# Shaping a nanobody against a RelE/ParE family protein

Our target is a plasmid stabilization system protein of the RelE/ParE family, from Mobiluncus mulieris. Its site combines a helical surface with a neighbouring strand.

The target sequence: MSDIYRVIYAPLAYLDLRDIYAYIALDLESPDAAQNQIDRIQDQVSTLEFMPYRHAVVDWEPWRSQEVHRLPVNRYVVFYTIDEPIRLVTVIRVVYSGRNLLALAARDS

Our starting binder, a 115-residue nanobody: QLQLVESGGGLVQAGGSMRLSCAASRNIDVFNMGWHRQAPGKQRELVAKILFGAPKYADSVKGRFTISRDNTKNTVYLQMNSLKVEDTAVYYCAAFDLLTGETYWGQGTQVTVSS

Predicted starting complex, target first:
């Protein structure tokens, strides 16, 4: 039987999702595209209930040492951690891939 | 703890329309809100869910049902149009807390579609 993990979002990741939706729907005036993008991110995040180690740990510090995994979804990247003793996956950030990820990771660590 | 109370169910003829409401006991901003249904002898199934303004529908209801939310009233709606006999079920409001992973359920409301 496959192990099942509980998947949650950290507060900053929730805000990231809300900001992504608002930007696409309101600033880009594309509510259908916003709906599709949020749906796609949520669908991919839900798959982390199963085999969450299958996605690579990021290859830059400080998140490499903190064992932060990355899951690309279109032009966004989902970053998450795994607390194995309690079988918990926490999505810590969802960011546009063109953003300065090193600066972001340094600020969050 | 979140309490959910559904309303609006009842008897309707096939081809008709019905609107369900779900009132939450507190702010629903962090919740992925949804409607599920359970027909006699079947497992409970997702009908629709909505996060922010992003709805998702089961294939069997696309184009006929519309989910919406009004966060200022802590309320979620399901507009059901072009109802079919196979839509007959108990409809449950659900709230999935993105931050804790917990799911909260309402008591359910019966929808019966007669031919």
């Amino acid at each position: 039987m496959s192990d099942i993990y509980r998947v949650i979002y950290a507060p900053l990741a929730y805000l990231d999702l809300r900001d992504i939706y608002a930007y696409i729907a309101l600033d880009l005036e594309s509510p259908d595209a916003a709906q599709n993008q949020i749906d796609r991110i949520q669908d991919q995040v839900s798959t982390l209930e199963f085999m969450p180690y299958r996605h690579a740990v990021v290859d830059w510090e400080p998140w490499r040492s903190q064992e932060v995994h990355r899951l690309p979804v279109n032009r966004y990247v989902v970053f998450y951690t795994i607390d194995e003793p309690i079988r918990l996956v926490t999505v810590i950030r969802v960011v546009y891939s063109g953003r300065n990820l090193l600066a972001l990771a340094a600020r969050d660590s | 703890q979140l309490q959910l109370v559904e309303s609006g169910g009842g008897l309707v003829q096939a081809g008709g329309s019905m609107r369900l409401s779900c009132a939450a006991s507190r702010n629903i901003d962090v919740f992925n809100m949804g409607w599920h249904r359970q027909a006699p002898g079947k497992q409970r199934e997702l009908v629709a869910k909505i996060l922010f303004g992003a709805p998702k529908y089961a294939d069997s209801v696309k184009g006929r049902f519309t989910i919406s939310r009004d966060n200022t009233k802590n309320t979620v709606y399901l507009q059901m149009n072009s109802l079919k006999v196979e839509d007959t079920a108990v409809y449950y409001c659900a709230a999935f807390d993105l931050l804790t992973g917990e799911t909260y359920w309402g008591q359910g409301t019966q929808v019966t579609v007669s031919s």

Numbering runs sequentially along each chain, with no antibody scheme. Nothing here is measured: structures and binding outcomes alike are computational predictions.

At the outset, the binder's CDR1 loop meets target Y14. CDR2 lies across the helices, from target Y14, L17, R18 and Y21 to the acidic D39 and D43. CDR3 follows the target strand from R6 to Y9. Each round alters the best design so far, which we call the working design.

## Round 1: V30G and P55A

V30G with P55A yields a binder predicted to grip the target more firmly than the starting design. Binder V30 rests against target Y14, whereas glycine hydrogen-bonds to it through the backbone. Alanine at 55 only grazes target Q35, where proline packed, and binder L99 gains contact with Y14. Smaller residues may let the loops settle around this tyrosine. We keep both changes.

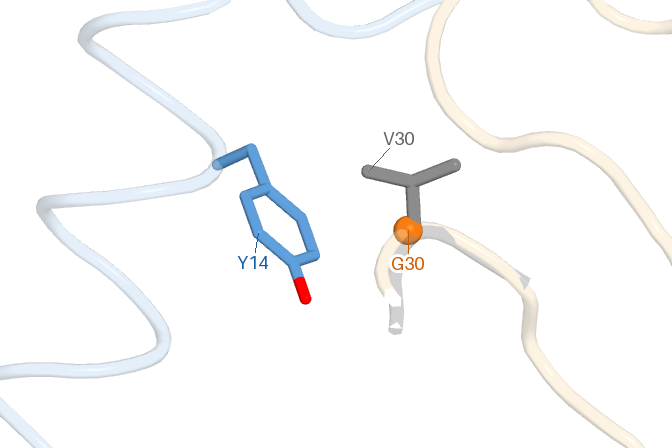
V30G beside target Y14, with the old side chain gray, the new one orange and target residues blue. Each close-up shows one of several predicted models, with close polar atoms joined by dashes; a bond that most other predictions lack is treated as absent in the text.

## Round 2: L51F and G101E

L51F and G101E likely make a far poorer binder than the working design. Binder L51 brushes target Y14, I38 and Q42, while G101 skims R6 and I8. The variant cannot be placed reliably, so crowding is only a guess, and we discard it.

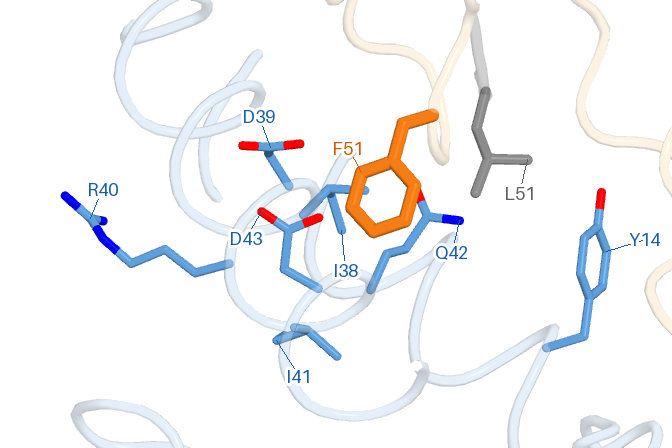
L51F laid onto the earlier pose, near target Y14, I38 and Q42.

## Round 3: G53Y and L98T

In predicted binding, G53Y with L98T is a large step backward. Binder G53 offers a backbone hydrogen bond to target Q35, and L98 both lies against target Y9 and pairs with its backbone. No dependable pose emerges afterward. Tyrosine might strain the CDR2 turn, or the shorter threonine might cover Y9 poorly.

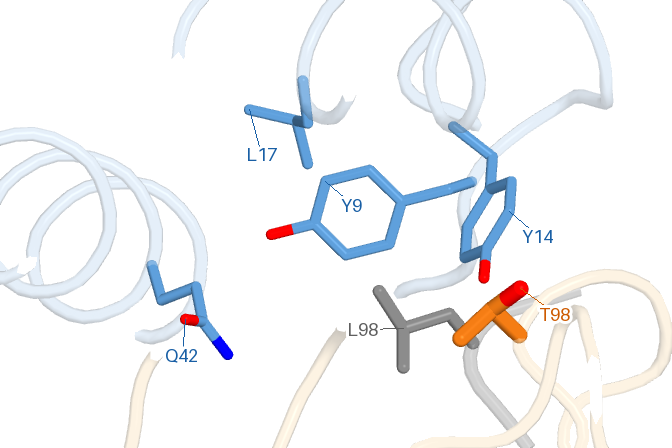
L98T with target Y9, Y14, L17 and Q42.

## Round 4: K49Y and G53N

K49Y with G53N yields a binder expected to hold less firmly than the working design. Binder K49 has no lasting target contact to lose, while G53 bonds to target Q35. The new placement is uncertain, but perhaps even asparagine cannot match glycine's backbone freedom.

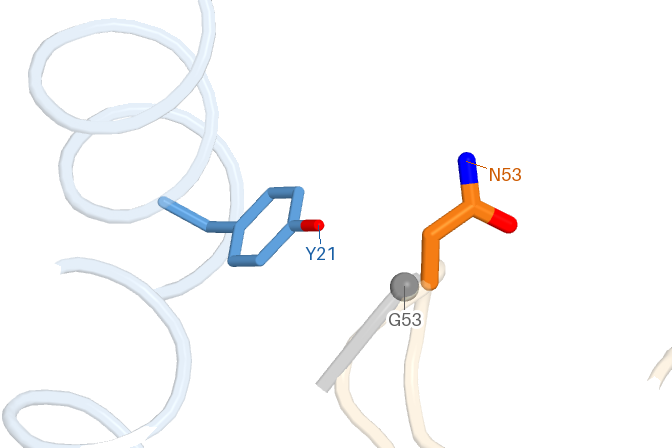
G53N beside target Y21.

## Round 5: L99P and G101H

With L99P and G101H, we likely have a much poorer binder. In the working design, L99 sits against target P11 and Y14, and G101 lightly meets R6 and I8. The variant finds no convincing pose. Proline restricts the backbone, which could distort CDR3 beside its pairing with the target strand.

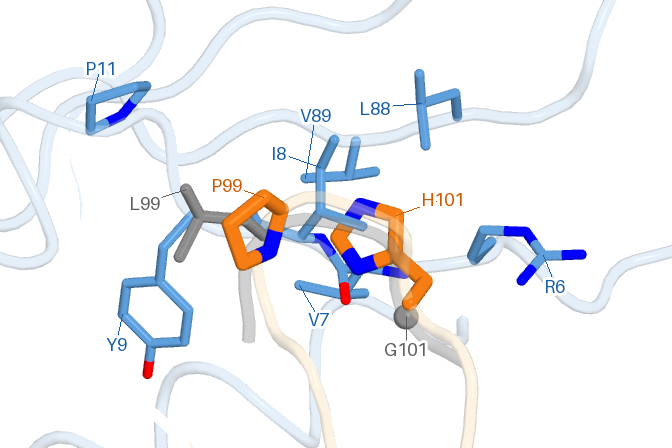
L99P and G101H laid onto the earlier pose, along target R6 to Y9 and P11.

## Round 6: D29Y and T100L

For computed binding, D29Y with T100L is a major setback. Binder D29 hydrogen-bonds to target Y14, and T100 bonds through its backbone to target R6. Both become larger and more hydrophobic, but without a trustworthy pose we cannot say which contact suffers.

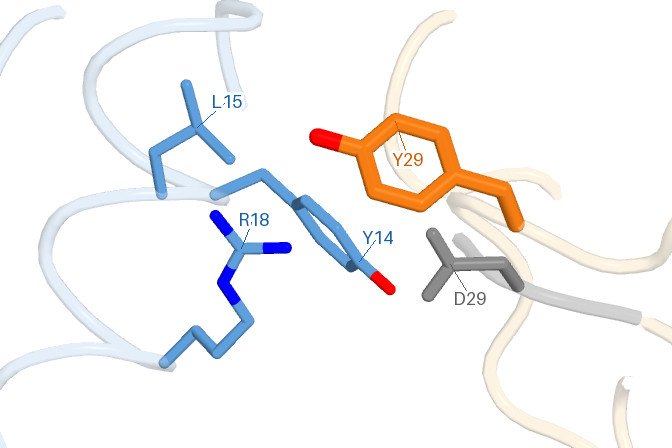
D29Y near target Y14, L15 and R18.

## Round 7: G53L and G101M

G53L with G101M gives a binder predicted to grip far less firmly. It replaces two binder glycines, one bonded to target Q35 and one close to target R6 and I8, and its position is unresolved. As in the earlier replacements, these spots may need flexibility or lack room. The working design still carries only V30G and P55A.

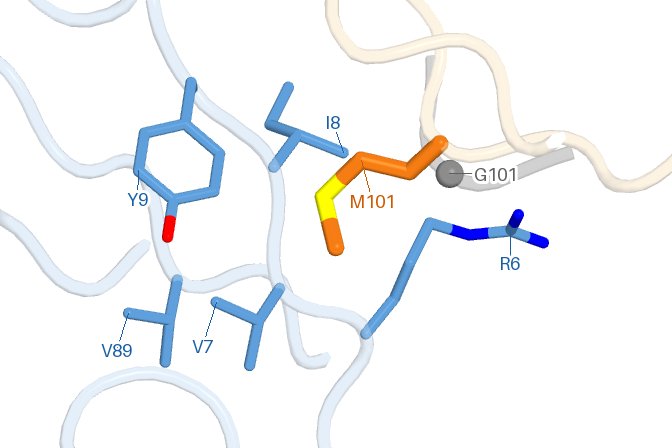
G101M laid onto the earlier pose, near target R6 to Y9 and V89.

## Round 8: F96R and D97N

F96R and D97N likely make a better binder than the working design. Binder position 96 grazes target V7 before and after, and 97 has no persistent contact either way, so direct contacts don't explain the gain. Binder L98 does newly reach target Y14, suggesting that CDR3 shifts. Both changes go forward.

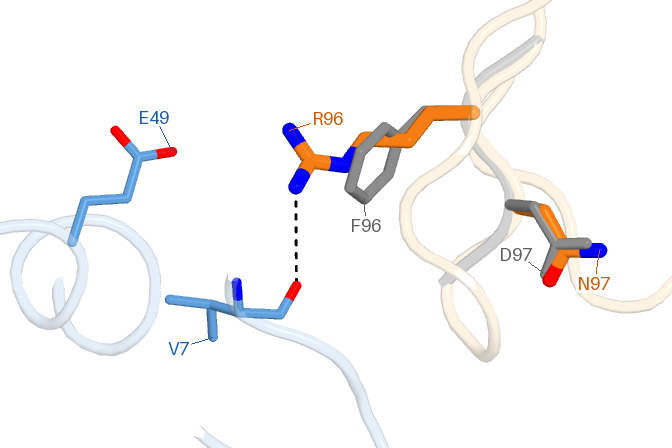
F96R and D97N with target V7 and E49.

## Round 9: N32E and L98M

In modelled binding, N32E with L98M is an improvement. Binder N32 hardly reaches target Q42, but the longer glutamate forms a hydrogen bond with it. Methionine, hydrophobic like leucine, preserves the backbone pairing with target Y9 and the packing against Y9 and Y14. The new bond is a plausible cause, though neither change is tested alone. We adopt both.

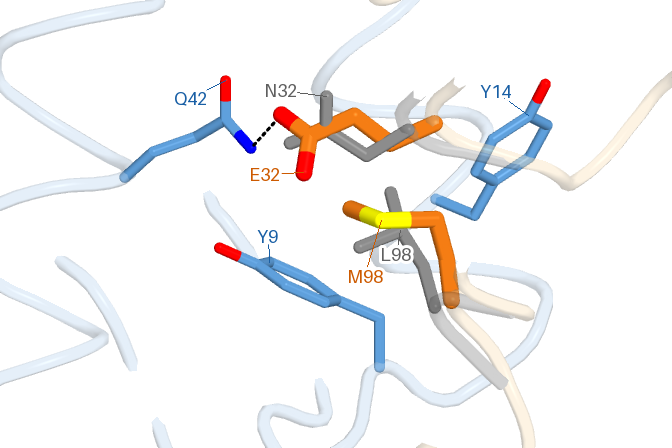
L98M and N32E with target Y9, Y14 and Q42.

## Round 10: L99N and T100L

L99N with T100L yields a binder predicted to hold less firmly than the working design. Binder position 99 trades packing against target P11 and Y14 for a hydrogen bond to the Y9 backbone. Position 100 retains its backbone bond to target R6. The polar contact may not repay the lost hydrophobic cover, and we keep neither change.

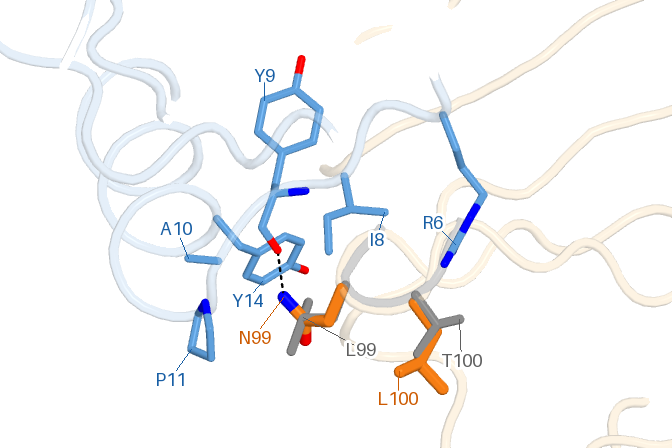
L99N and T100L among target R6, Y9, P11 and Y14.

## Round 11: L51F and R96H

L51F and R96H likely give a far poorer binder. Phenylalanine presses on target Y14 and L17, which leucine only brushed, while histidine loses arginine's faint contacts with V7 and Q42. Binder D29 gains packing with target Y14, and A54 with D39. But binder G53 and A54 lose their bond and packing to target Y21, and M98 comes off Y14. The larger ring may be displacing its neighbours.

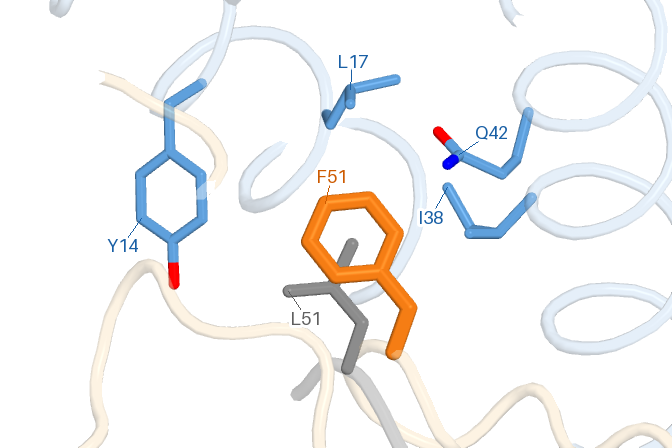
L51F among target Y14, L17, I38 and Q42.

## Round 12: K56R and R96Y

In predicted binding, K56R with R96Y is neither a clear gain nor a loss. Arginine at binder position 56 maintains lysine's salt bridges to target D39 and D43, suggesting that either positive side chain serves. Binder Y96 adds a hydrogen bond to the target V7 backbone, and D29 gains packing with target Y14, without evident benefit. The working design stands.

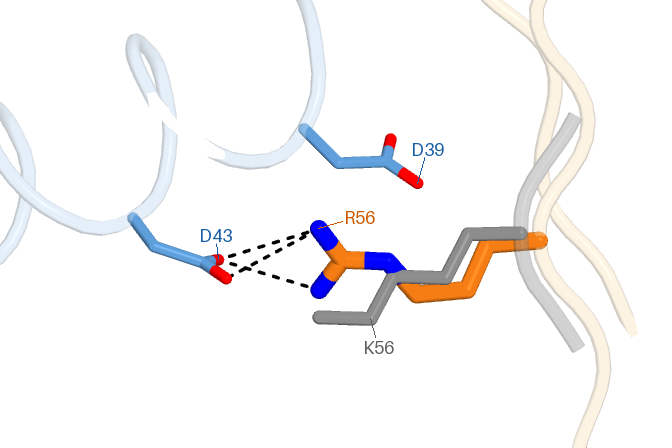
K56R facing target D39 and D43.

## Round 13: D29N and F52V

D29N with F52V produces a binder expected to grip much less firmly. Binder D29 bonds to target Y14, and F52 spreads across target Y14, L17, R18 and Y21. We get no reliable view of the new contacts, but valine is probably too small to cover that patch.

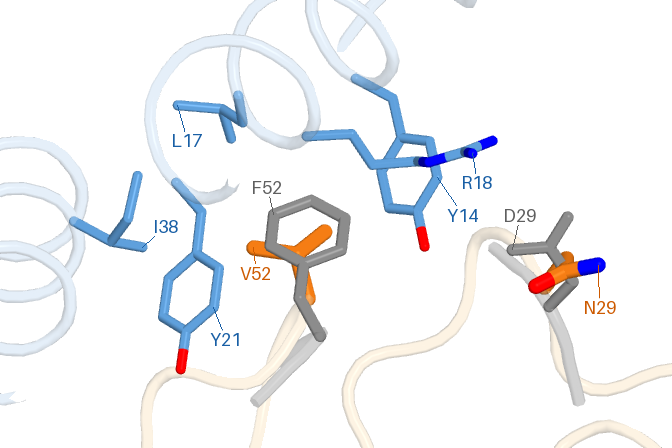
F52V and D29N with target Y14, L17, R18 and Y21.

## Round 14: G30K and A55I

G30K and A55I likely make a poorer binder. Lysine leans on target Y14 in place of glycine's backbone bond, while position 55 still just skims target Q35. Binder D29 loses its bond to Y14, and L99 its packing with target P11. As round 1 suggests, a side chain at 30 may disturb the fit around Y14.

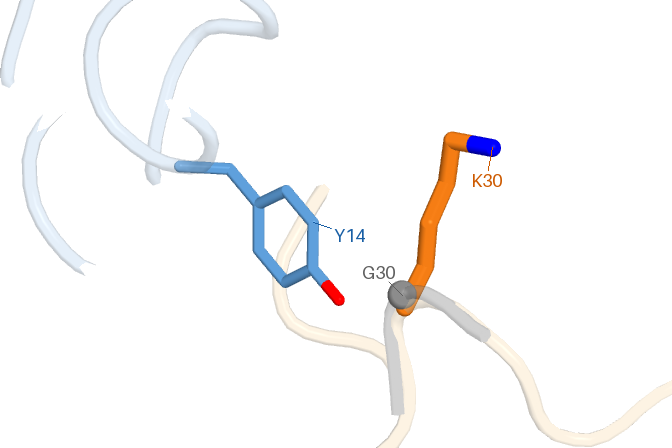
G30K beside target Y14.

## Round 15: F52K and L99F

In computed binding, F52K with L99F is a large step backward. The binder adopts a different pose. Of the old F52 patch, lysine retains only target Y14, while binder F99 now contacts target Y9, Y14, L17, R18, I38 and Q42. This surface seems to attract an aromatic ring, but supplying it from CDR3 does not compensate.

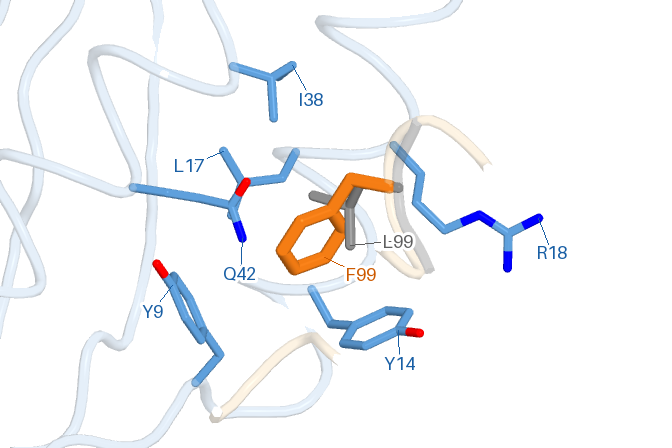
L99F, with the old binder laid onto the new pose, among target Y9, Y14, L17, R18, I38 and Q42.

## Round 16: G30L and K56N

G30L with K56N yields a binder predicted to hold far less firmly than the working design. Leucine adds bulk where binder G30 bonds to target Y14, and neutral asparagine cannot form K56's salt bridges with target D39 and D43. Either could matter, and no credible pose tells us which.

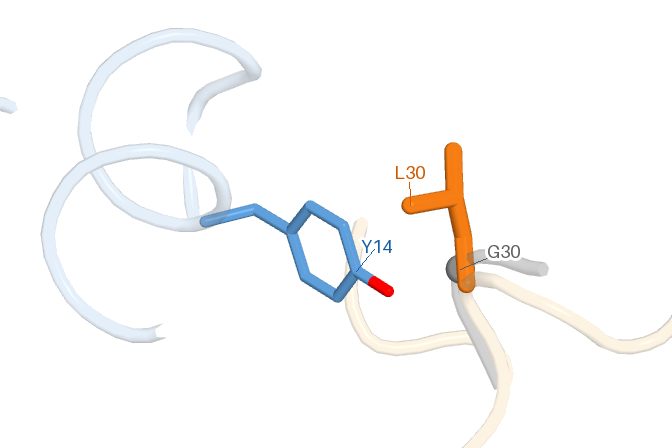
G30L laid onto the earlier pose, beside target Y14.

## The design with V30G, N32E, P55A, F96R, D97N and L98M

The best design overall comes from round 9. It is predicted to bind far better than the start, with moderate confidence in its interface.

Its sequence: QLQLVESGGGLVQAGGSMRLSCAASRNIDGFEMGWHRQAPGKQRELVAKILFGAAKYADSVKGRFTISRDNTKNTVYLQMNSLKVEDTAVYYCAARNMLTGETYWGQGTQVTVSS

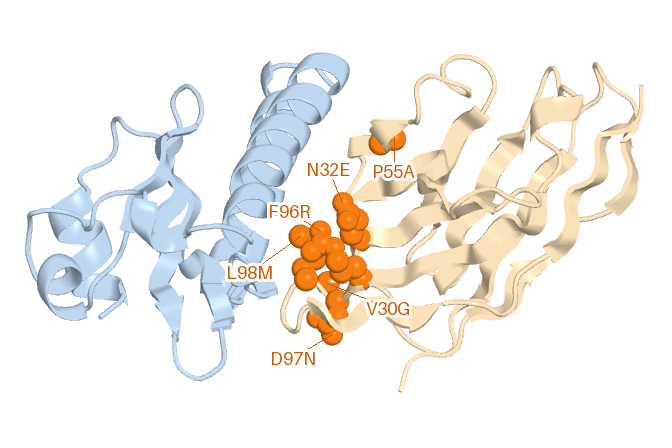
The whole final complex, target pale blue and binder pale orange, with side chains that differ from the start as orange spheres.

## What this target wants

On the helices, the predictions favor an aromatic binder F52 across target Y14, L17, R18 and Y21, with small G53 and A54 against Y21. They favor a positive side chain at binder position 56, facing target D39 and D43, and hydrogen bonds from binder D29 and G30 to target Y14 and from E32 to Q42.

Along the strand, they favor backbone bonds from binder positions 98 and 100 to target Y9 and R6, with hydrophobic M98 and L99 covering target Y9, P11 and Y14.

Because the changes come in pairs, the warnings are inferences: avoid larger residues at binder glycines 30, 53 and 101, phenylalanine at 51, loss of the ring at 52, and polar replacements at 98 or 99. In these predictions, a new contact is a poor trade when it costs the existing fit around target Y14 and Y21.